The target is RWD domain-containing protein 3 (RWD domain) from Xenopus tropicalis.

Target sequence: EEVAALSAIYCRDGECEVLSSSVNGITVMIQTGVQGITGSEIHLKLIFDLPVEYPSSLPNISVSSEELTRAQRKDLRDKLVEQAKQHILEPMIHDLVVWTQQNLNNLI

Starting binder: SPANQSRSIDEYFYALLKAPSDEEAEAYLRALKRKVREGLARDSEGSARLVLRLLERFIKTVLKDPDYSERAKARARAFLEFVRSQ

Predicted starting complex, target first:
Amino acid sequence: EEVAALSAIYCRDGECEVLSSSVNGITVMIQTGVQGITGSEIHLKLIFDLPVEYPSSLPNISVSSEELTRAQRKDLRDKLVEQAKQHILEPMIHDLVVWTQQNLNNLI
Amino acid sequence: SPANQSRSIDEYFYALLKAPSDEEAEAYLRALKRKVREGLARDSEGSARLVLRLLERFIKTVLKDPDYSERAKARARAFLEFVRSQ
């Protein structure tokens, strides 16, 4: 249900992609952009590995971006993991993407 | 893009909040409602209810954020009313 809901929300071509789907879990990629303080857009690929126990267990989160440094990507990933803990037992991916959209400029 | 046909629901919502005029805001709100209805129509009942729950949570983050103007929050409330009516 969650992946279908994400696809409805992130409906542009390539915004929401299921990268793998098996009995062991699902990997979903969300592409999003955030307007930086200088006005240029920061592009993010957020990759969520959802194990079969999800949302009773945390997703594995990966962050990819050409505009962010390695330290910034790690900081974002670590903060997303902390945010995910606050949403345990609930579908959380949209909340994590929204949090990123609203907070990225505060991290950089 | 003035066509705005390839925006996500999140992007239409941010465009609504930032619209420079009430006329443009109304156009973005109409487009946003259309995209939501399209998403709900293609989904199962369970997925559609989840979309509505997620959108309500998203709208509430804007309403709680002191950095958004009262004008933007009024527009967010209009969209919340629509979401709740679905």

All structures and binding changes here are computed predictions, not lab measurements.

Would V62L be a step backward for this binder?

Result: Yes, predicted binding worsens sharply. The binder's V62, in helix 3, only grazes target Q102, and with leucine there the binder cannot be placed reliably on the target. The larger side chain may not fit, though there are no dependable new contacts to show it. The starting design remains the current lead.

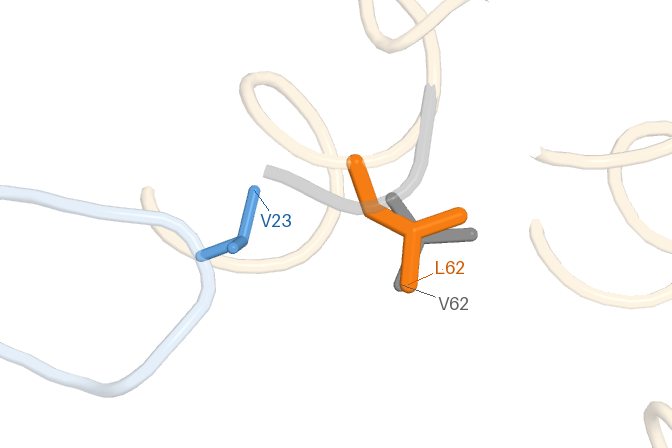
V62L near target V23, with the old binder laid onto the new pose, the old side chain gray, the new one orange and the target blue. These views use one predicted model apiece and draw its polar contacts as dashes; the description keeps to bonds found in a majority of the models.

In deciding which designs to keep, should we expect the G46R variant to bind worse than the current lead?

Result: Yes, it should bind worse. Binder G46, in helix 3, lies lightly against target E1, and arginine turns that touch into a salt bridge. However, binder R53 loses its bridge to target E90, and binder L50 leaves target P91. The new charge pair seems to cost more elsewhere than it earns.

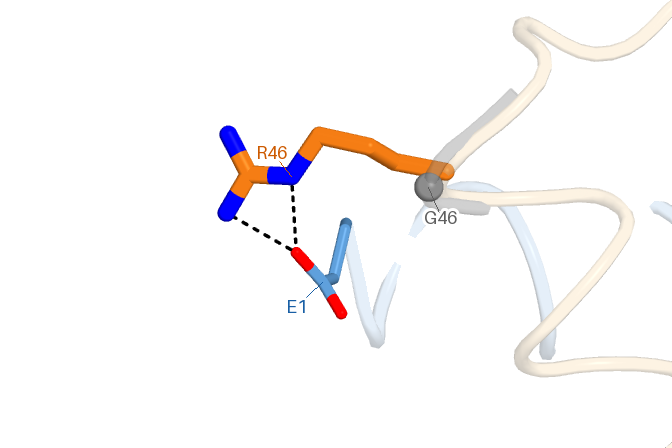
G46R beside target E1.

Is predicted binding better after S47A, or not?

Result: Better, yes, slightly. Binder S47, in helix 3, hydrogen bonds to the backbone of target A5, whereas alanine just brushes target E1, A4 and A5. A methyl group may suit this alanine-rich surface a little better than a hydroxyl that must shed water to bind. S47A is carried forward.

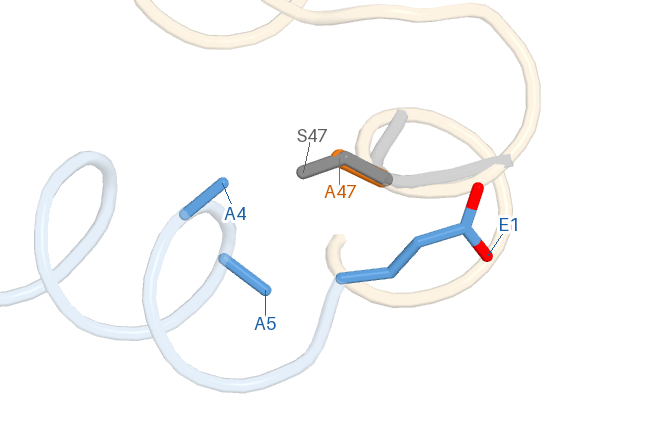
S47A with target E1, A4 and A5.

Would T61S set this binder back?

Result: No, the prediction is more like standing still. Binder T61, in helix 3, hydrogen bonds to target Q102, while serine makes only faint contact. Neither that bond nor threonine's methyl group appears essential here. The current lead keeps T61.

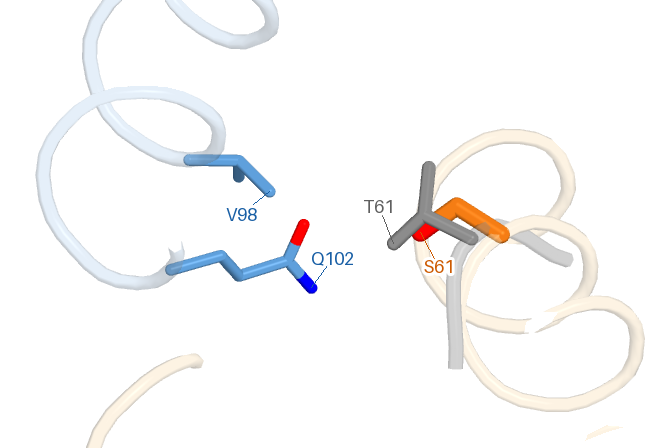
T61S with target V98 and Q102.

Should the D10N variant bind the target worse than the current lead?

Result: No, it should bind about the same. Binder D10, in helix 1, hydrogen bonds to target Y10, H94 and Q101. Asparagine keeps the bond and packing with Y10 but drops the others, which suggests that the negative charge is dispensable. The edit is not kept at this step.

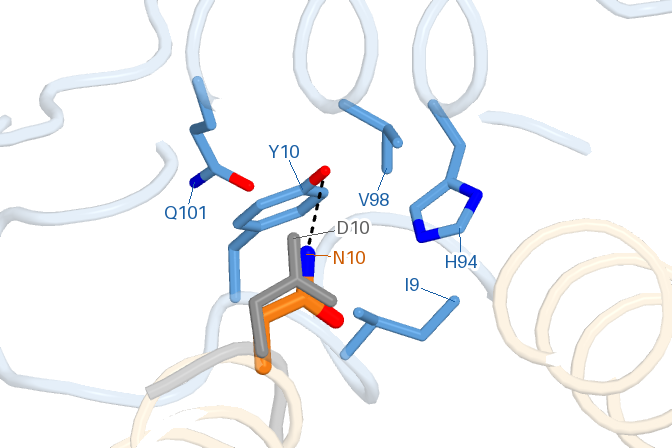
D10N among target I9, Y10, H94, V98 and Q101.

Is modelled binding better after I9F/D10N/L54V, or not?

Result: Not. It's far worse, and no trustworthy complex emerges. In the current lead, binder I9 in helix 1 rests against target I9 and shares a backbone hydrogen bond with it, while binder L54 in helix 3 covers target I9 and H94. Since D10N alone is neutral, the likely trouble is the bulkier phenylalanine, the shorter valine or both.

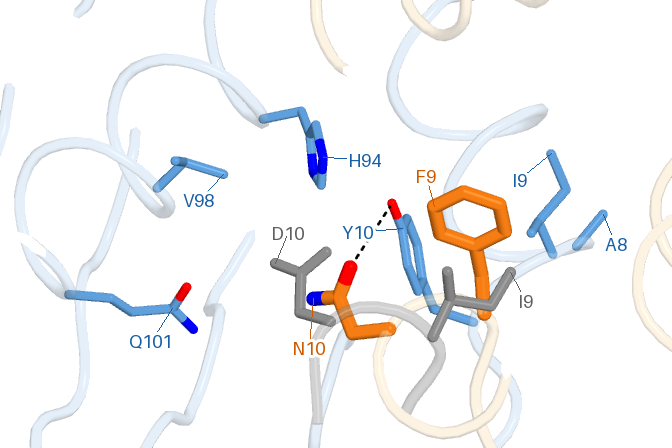
D10N and I9F with target A8, I9, Y10, H94, V98 and Q101.

Would L50R be a step backward?

Result: Yes, computed binding falls steeply. Binder L50, in helix 3, nestles against target E2, A5 and P91, and the arginine variant finds no convincing way to dock. Despite the acidic residues nearby, this spot probably needs a nonpolar side chain to cover the alanine and proline.

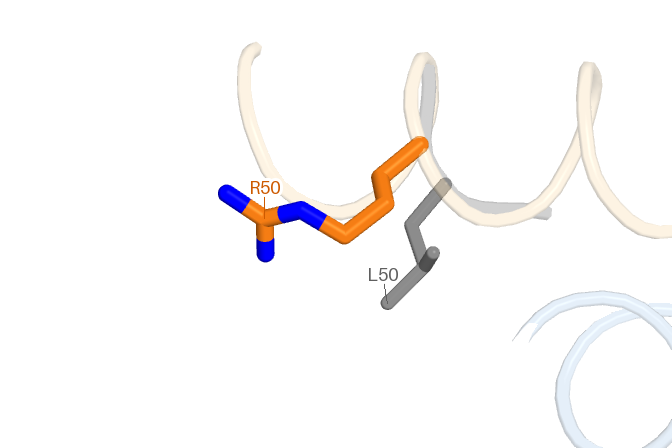
L50R, with the old binder laid onto the new pose and no target residue near enough to draw.

Should we expect D10N/D43L/D67N to bind worse than the current lead?

Result: No, it should bind better. In a binder loop, D43 hardly reaches target A4 and A8, whereas leucine settles against both, a sensible match for their methyl groups. Binder N10 hydrogen bonds to target Y10 and H94 but lacks aspartate's bond to Q101, and binder loop position 67 has no lasting contact before or after. Binder V51 also gains packing with target I9. Each edit removes a negative charge, which may help against an acidic target, but none can be credited alone. All three are carried forward.

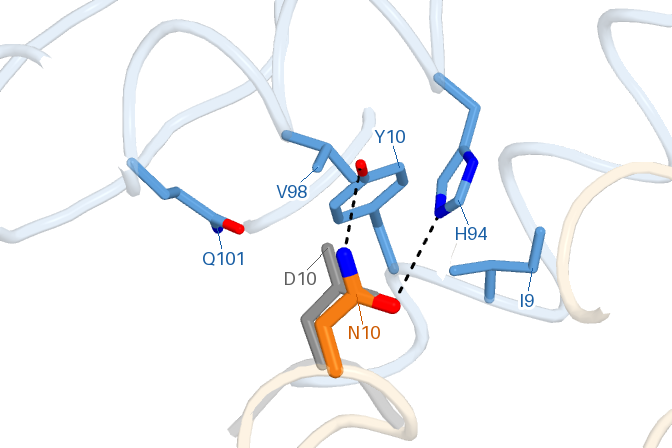
D10N with target I9, Y10, H94, V98 and Q101.

Is binding predicted to be better after K35Y, or not?

Result: Not. It's worse. Binder K35, in helix 2, skims target C11, and tyrosine finds no stable partner. Packing is lost elsewhere, including binder L50 with target P91 and binder V51 with target I9, so this peripheral edit may shift how the binder sits.

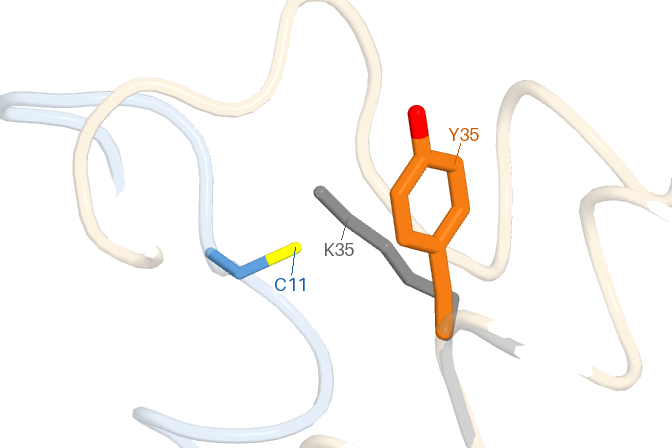
K35Y near target C11.

Would L50R be a step backward on the updated lead?

Result: Yes, predicted binding is again far worse. This time the binder's arginine lies along target E1, E2 and A5, as leucine does, but misses target P91 and forms no salt bridge. The same outcome in two backgrounds strengthens the inference that this position needs a hydrophobic residue.

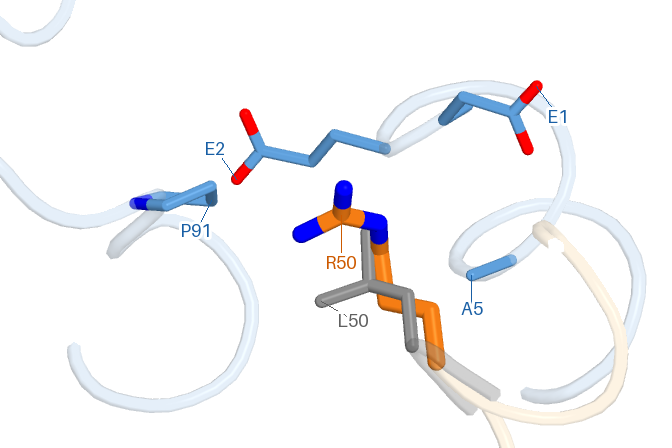
L50R with target E1, E2, A5 and P91.

Should the L43G variant bind worse than the current lead?

Result: No, it should be about the same. Glycine gives up leucine's contact with target A4 and A8, while binder R42 gains a hydrogen bond to the backbone of target S7. Leucine's packing thus looks optional, and the earlier gain may owe more to the removal of charge. The current lead keeps L43.

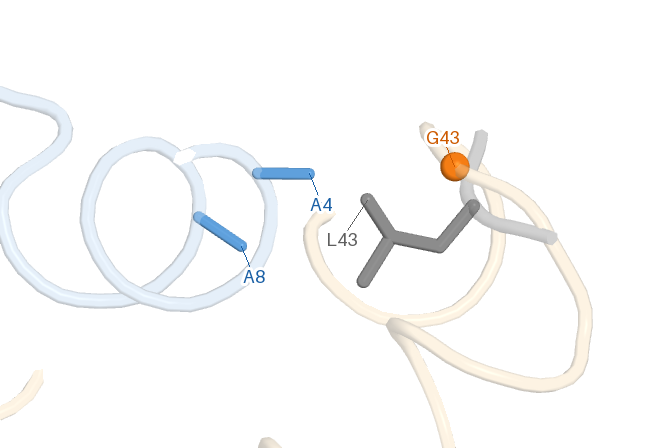
L43G beside target A4 and A8.

Is computed binding better after F58Q, or not?

Result: Better, yes, by a wide margin. Binder F58, in helix 3, leans on target H94 and V98. Glutamine preserves that packing and adds a hydrogen bond to H94, so its flexible stem and amide tip plausibly suit this partly polar patch better than a phenyl ring. Nearby, binder N10 trades its hydrogen bond to target Y10 for a backbone bond with target I9, and binder Y14 switches its bond from target Q101 to Q102. F58Q joins the current lead.

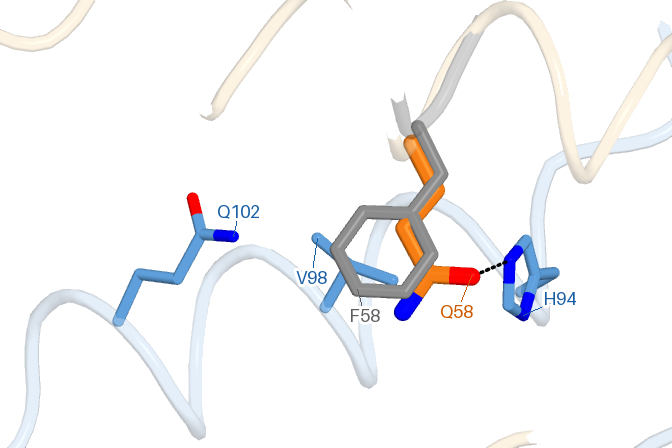
F58Q with target H94, V98 and Q102.

Would L43V move this binder backward?

Result: No, modelled binding stands roughly still. The shorter valine only grazes target A4 and A8, where leucine sits snugly. As with glycine, loosening this loop contact seems to cost little, and the current lead is unchanged.

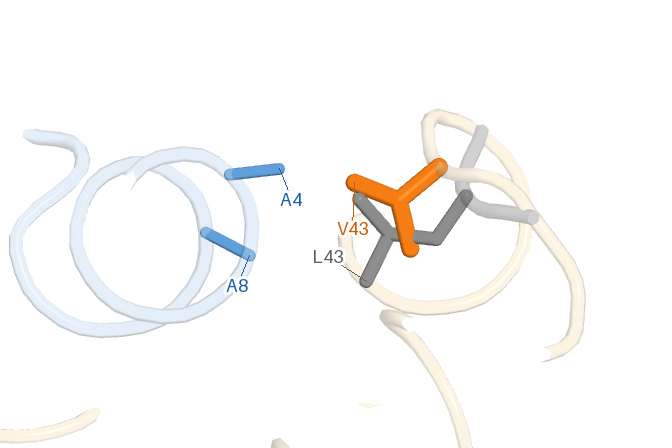
L43V beside target A4 and A8.

In choosing what to keep, should we expect Q5V/A41E/L54Y to bind worse than the current lead?

Result: Yes, it should bind far worse, and its placement on the target becomes uncertain. Binder Q5, in a loop, and A41, in helix 2, have no persistent target contacts to lose, but binder L54 fits against target I9 and H94. Crowding by tyrosine is a plausible cause, although the edits are not separated here.

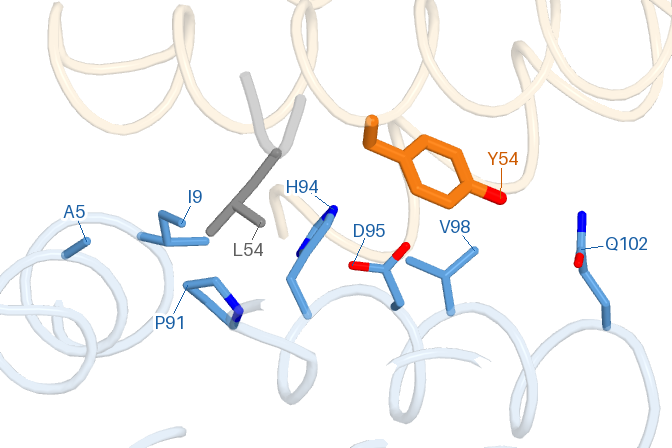
L54Y among target A5, I9, P91, H94, D95, V98 and Q102.

Is predicted binding better after Q5L, or not?

Result: Not better; essentially unchanged. Neither glutamine nor leucine at this binder loop position holds on to the target, so the added hydrophobic surface apparently has nothing to cover. The edit is set aside.

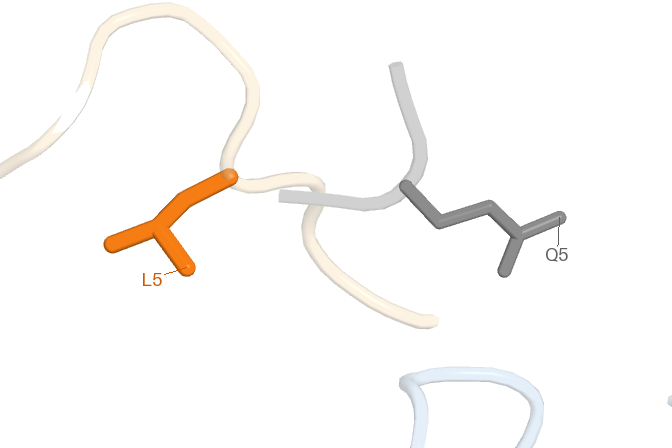
Q5L, with the old binder overlaid on the new pose and no target residue close enough to show.

Would L54R/T61S/Y68F be a step backward?

Result: Yes, expected binding worsens. Binder R54 gains a salt bridge to target D95 and a hydrogen bond to the backbone of target P91, but abandons leucine's contact with target I9. Binder S61 keeps the bond to target Q102, which binder loop residue 68 brushes in either form. With T61S neutral earlier, uncovering target I9 is a reasonable explanation, though Y68F may contribute.

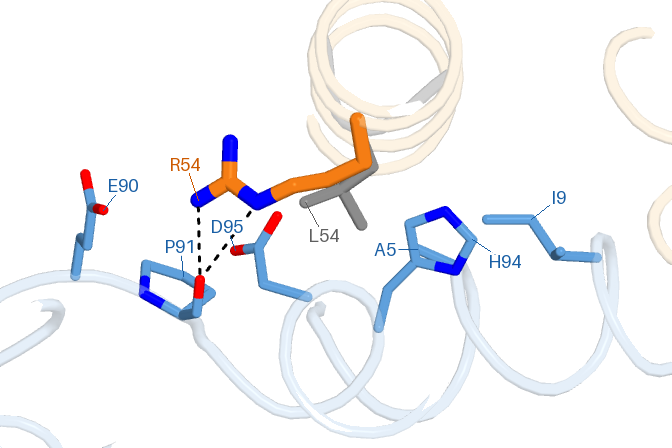
L54R with target A5, I9, E90, P91, H94 and D95.

Should the E11R/R57H/T61H variant bind worse than the current lead?

Result: Yes, it is predicted to be much worse. In binder helix 1, E11R swaps a salt bridge with target R12 for one with target E15. In helix 3, R57H gives up bridges to target E90 and D95 and a bond to the backbone of target P91, presumably because histidine is shorter and mostly uncharged. Binder H61 still bonds to target Q102. The lost charge pairs may matter, but no single edit can be blamed.

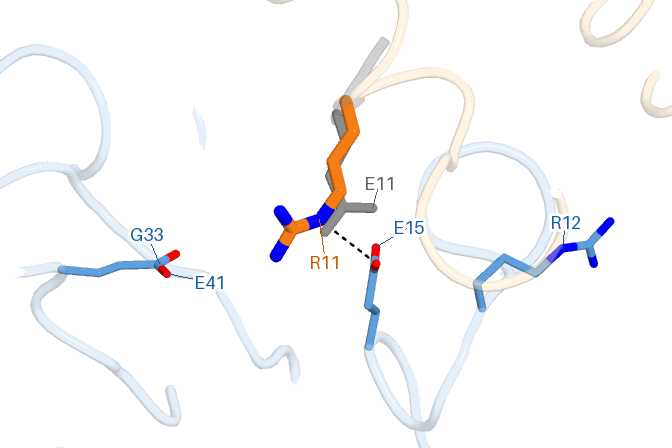
E11R with target R12, E15, G33 and E41.

Is modelled binding better after Q5V, or not?

Result: Not better; about the same, so it is not kept. Valine, like glutamine, makes no regular target contact from this binder loop. That points to A41E, L54Y or both as the source of the large loss with Q5V/A41E/L54Y.

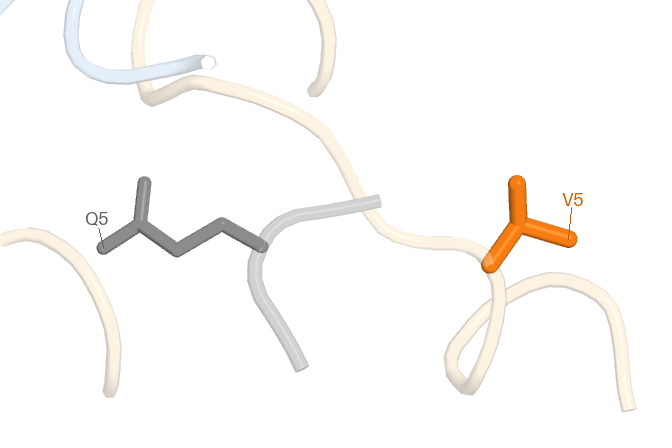
Q5V, with the old binder laid onto the new pose and no target residue within drawing range.

Would T61H be a step backward for this binder?

Result: Yes, predicted binding worsens. Histidine presses against target Q102 without threonine's hydrogen bond, and binder N10 and Y14 lose their bonds to target Q101 and Q102, respectively. Since serine is tolerated even without that bond, the ring's bulk is the likelier problem. The loss is smaller than with E11R/R57H/T61H, suggesting that E11R, R57H or both add harm there.

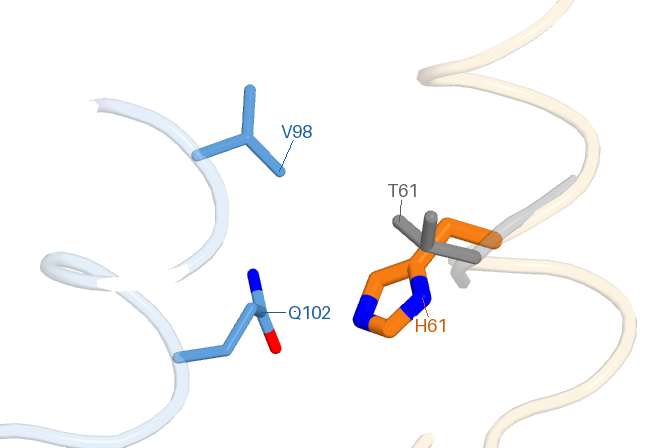
T61H with target V98 and Q102.

The best design overall carries D10N/D43L/S47A/F58Q/D67N. Its interface is modelled with confidence, and it is predicted to bind far better than the start.

Final binder: SPANQSRSINEYFYALLKAPSDEEAEAYLRALKRKVREGLARLSEGAARLVLRLLERQIKTVLKDPNYSERAKARARAFLEFVRSQ

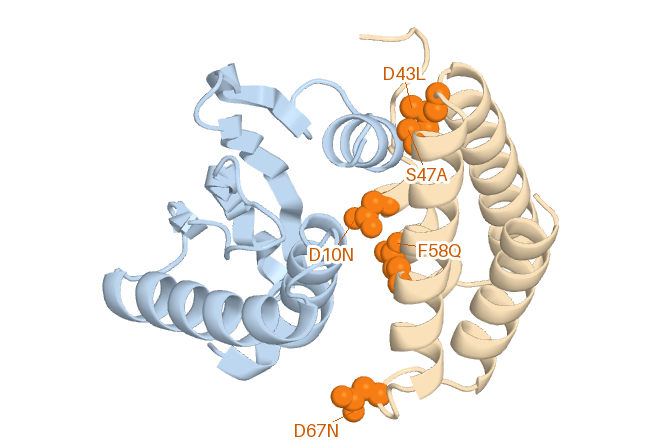
The whole final complex, with the target pale blue, the binder pale orange and the side chains that differ from the start as orange spheres.

What does this target want from a binder?

The predictions favor a nonpolar center of moderately sized side chains. Binder I9, V51, L54 and L55 gather around target I9, and binder L50 covers target A5 and P91. Alanine is slightly preferred to serine at binder position 47.

Around that center, they favor well-matched polar groups. The clearest case is glutamine at binder position 58, which both touches and hydrogen bonds to target H94. Binder N10, Y14 and a small residue at 61, threonine or serine, meet the patch formed by target Q101 and Q102. Binder R57 pairs with target E90 and D95, and binder E11 with target R12, though these are only tested together. Fewer acidic residues across binder positions 10, 43 and 67 may help, while loop positions 5 and 43 accept several uncharged side chains.

In the binder, the predictions argue against arginine at 46 or 50, tyrosine at 35, histidine at 61 and leucine at 62. Every combination that replaces binder L54 also fares worse. A new salt bridge appears to be a poor trade when it disturbs existing packing.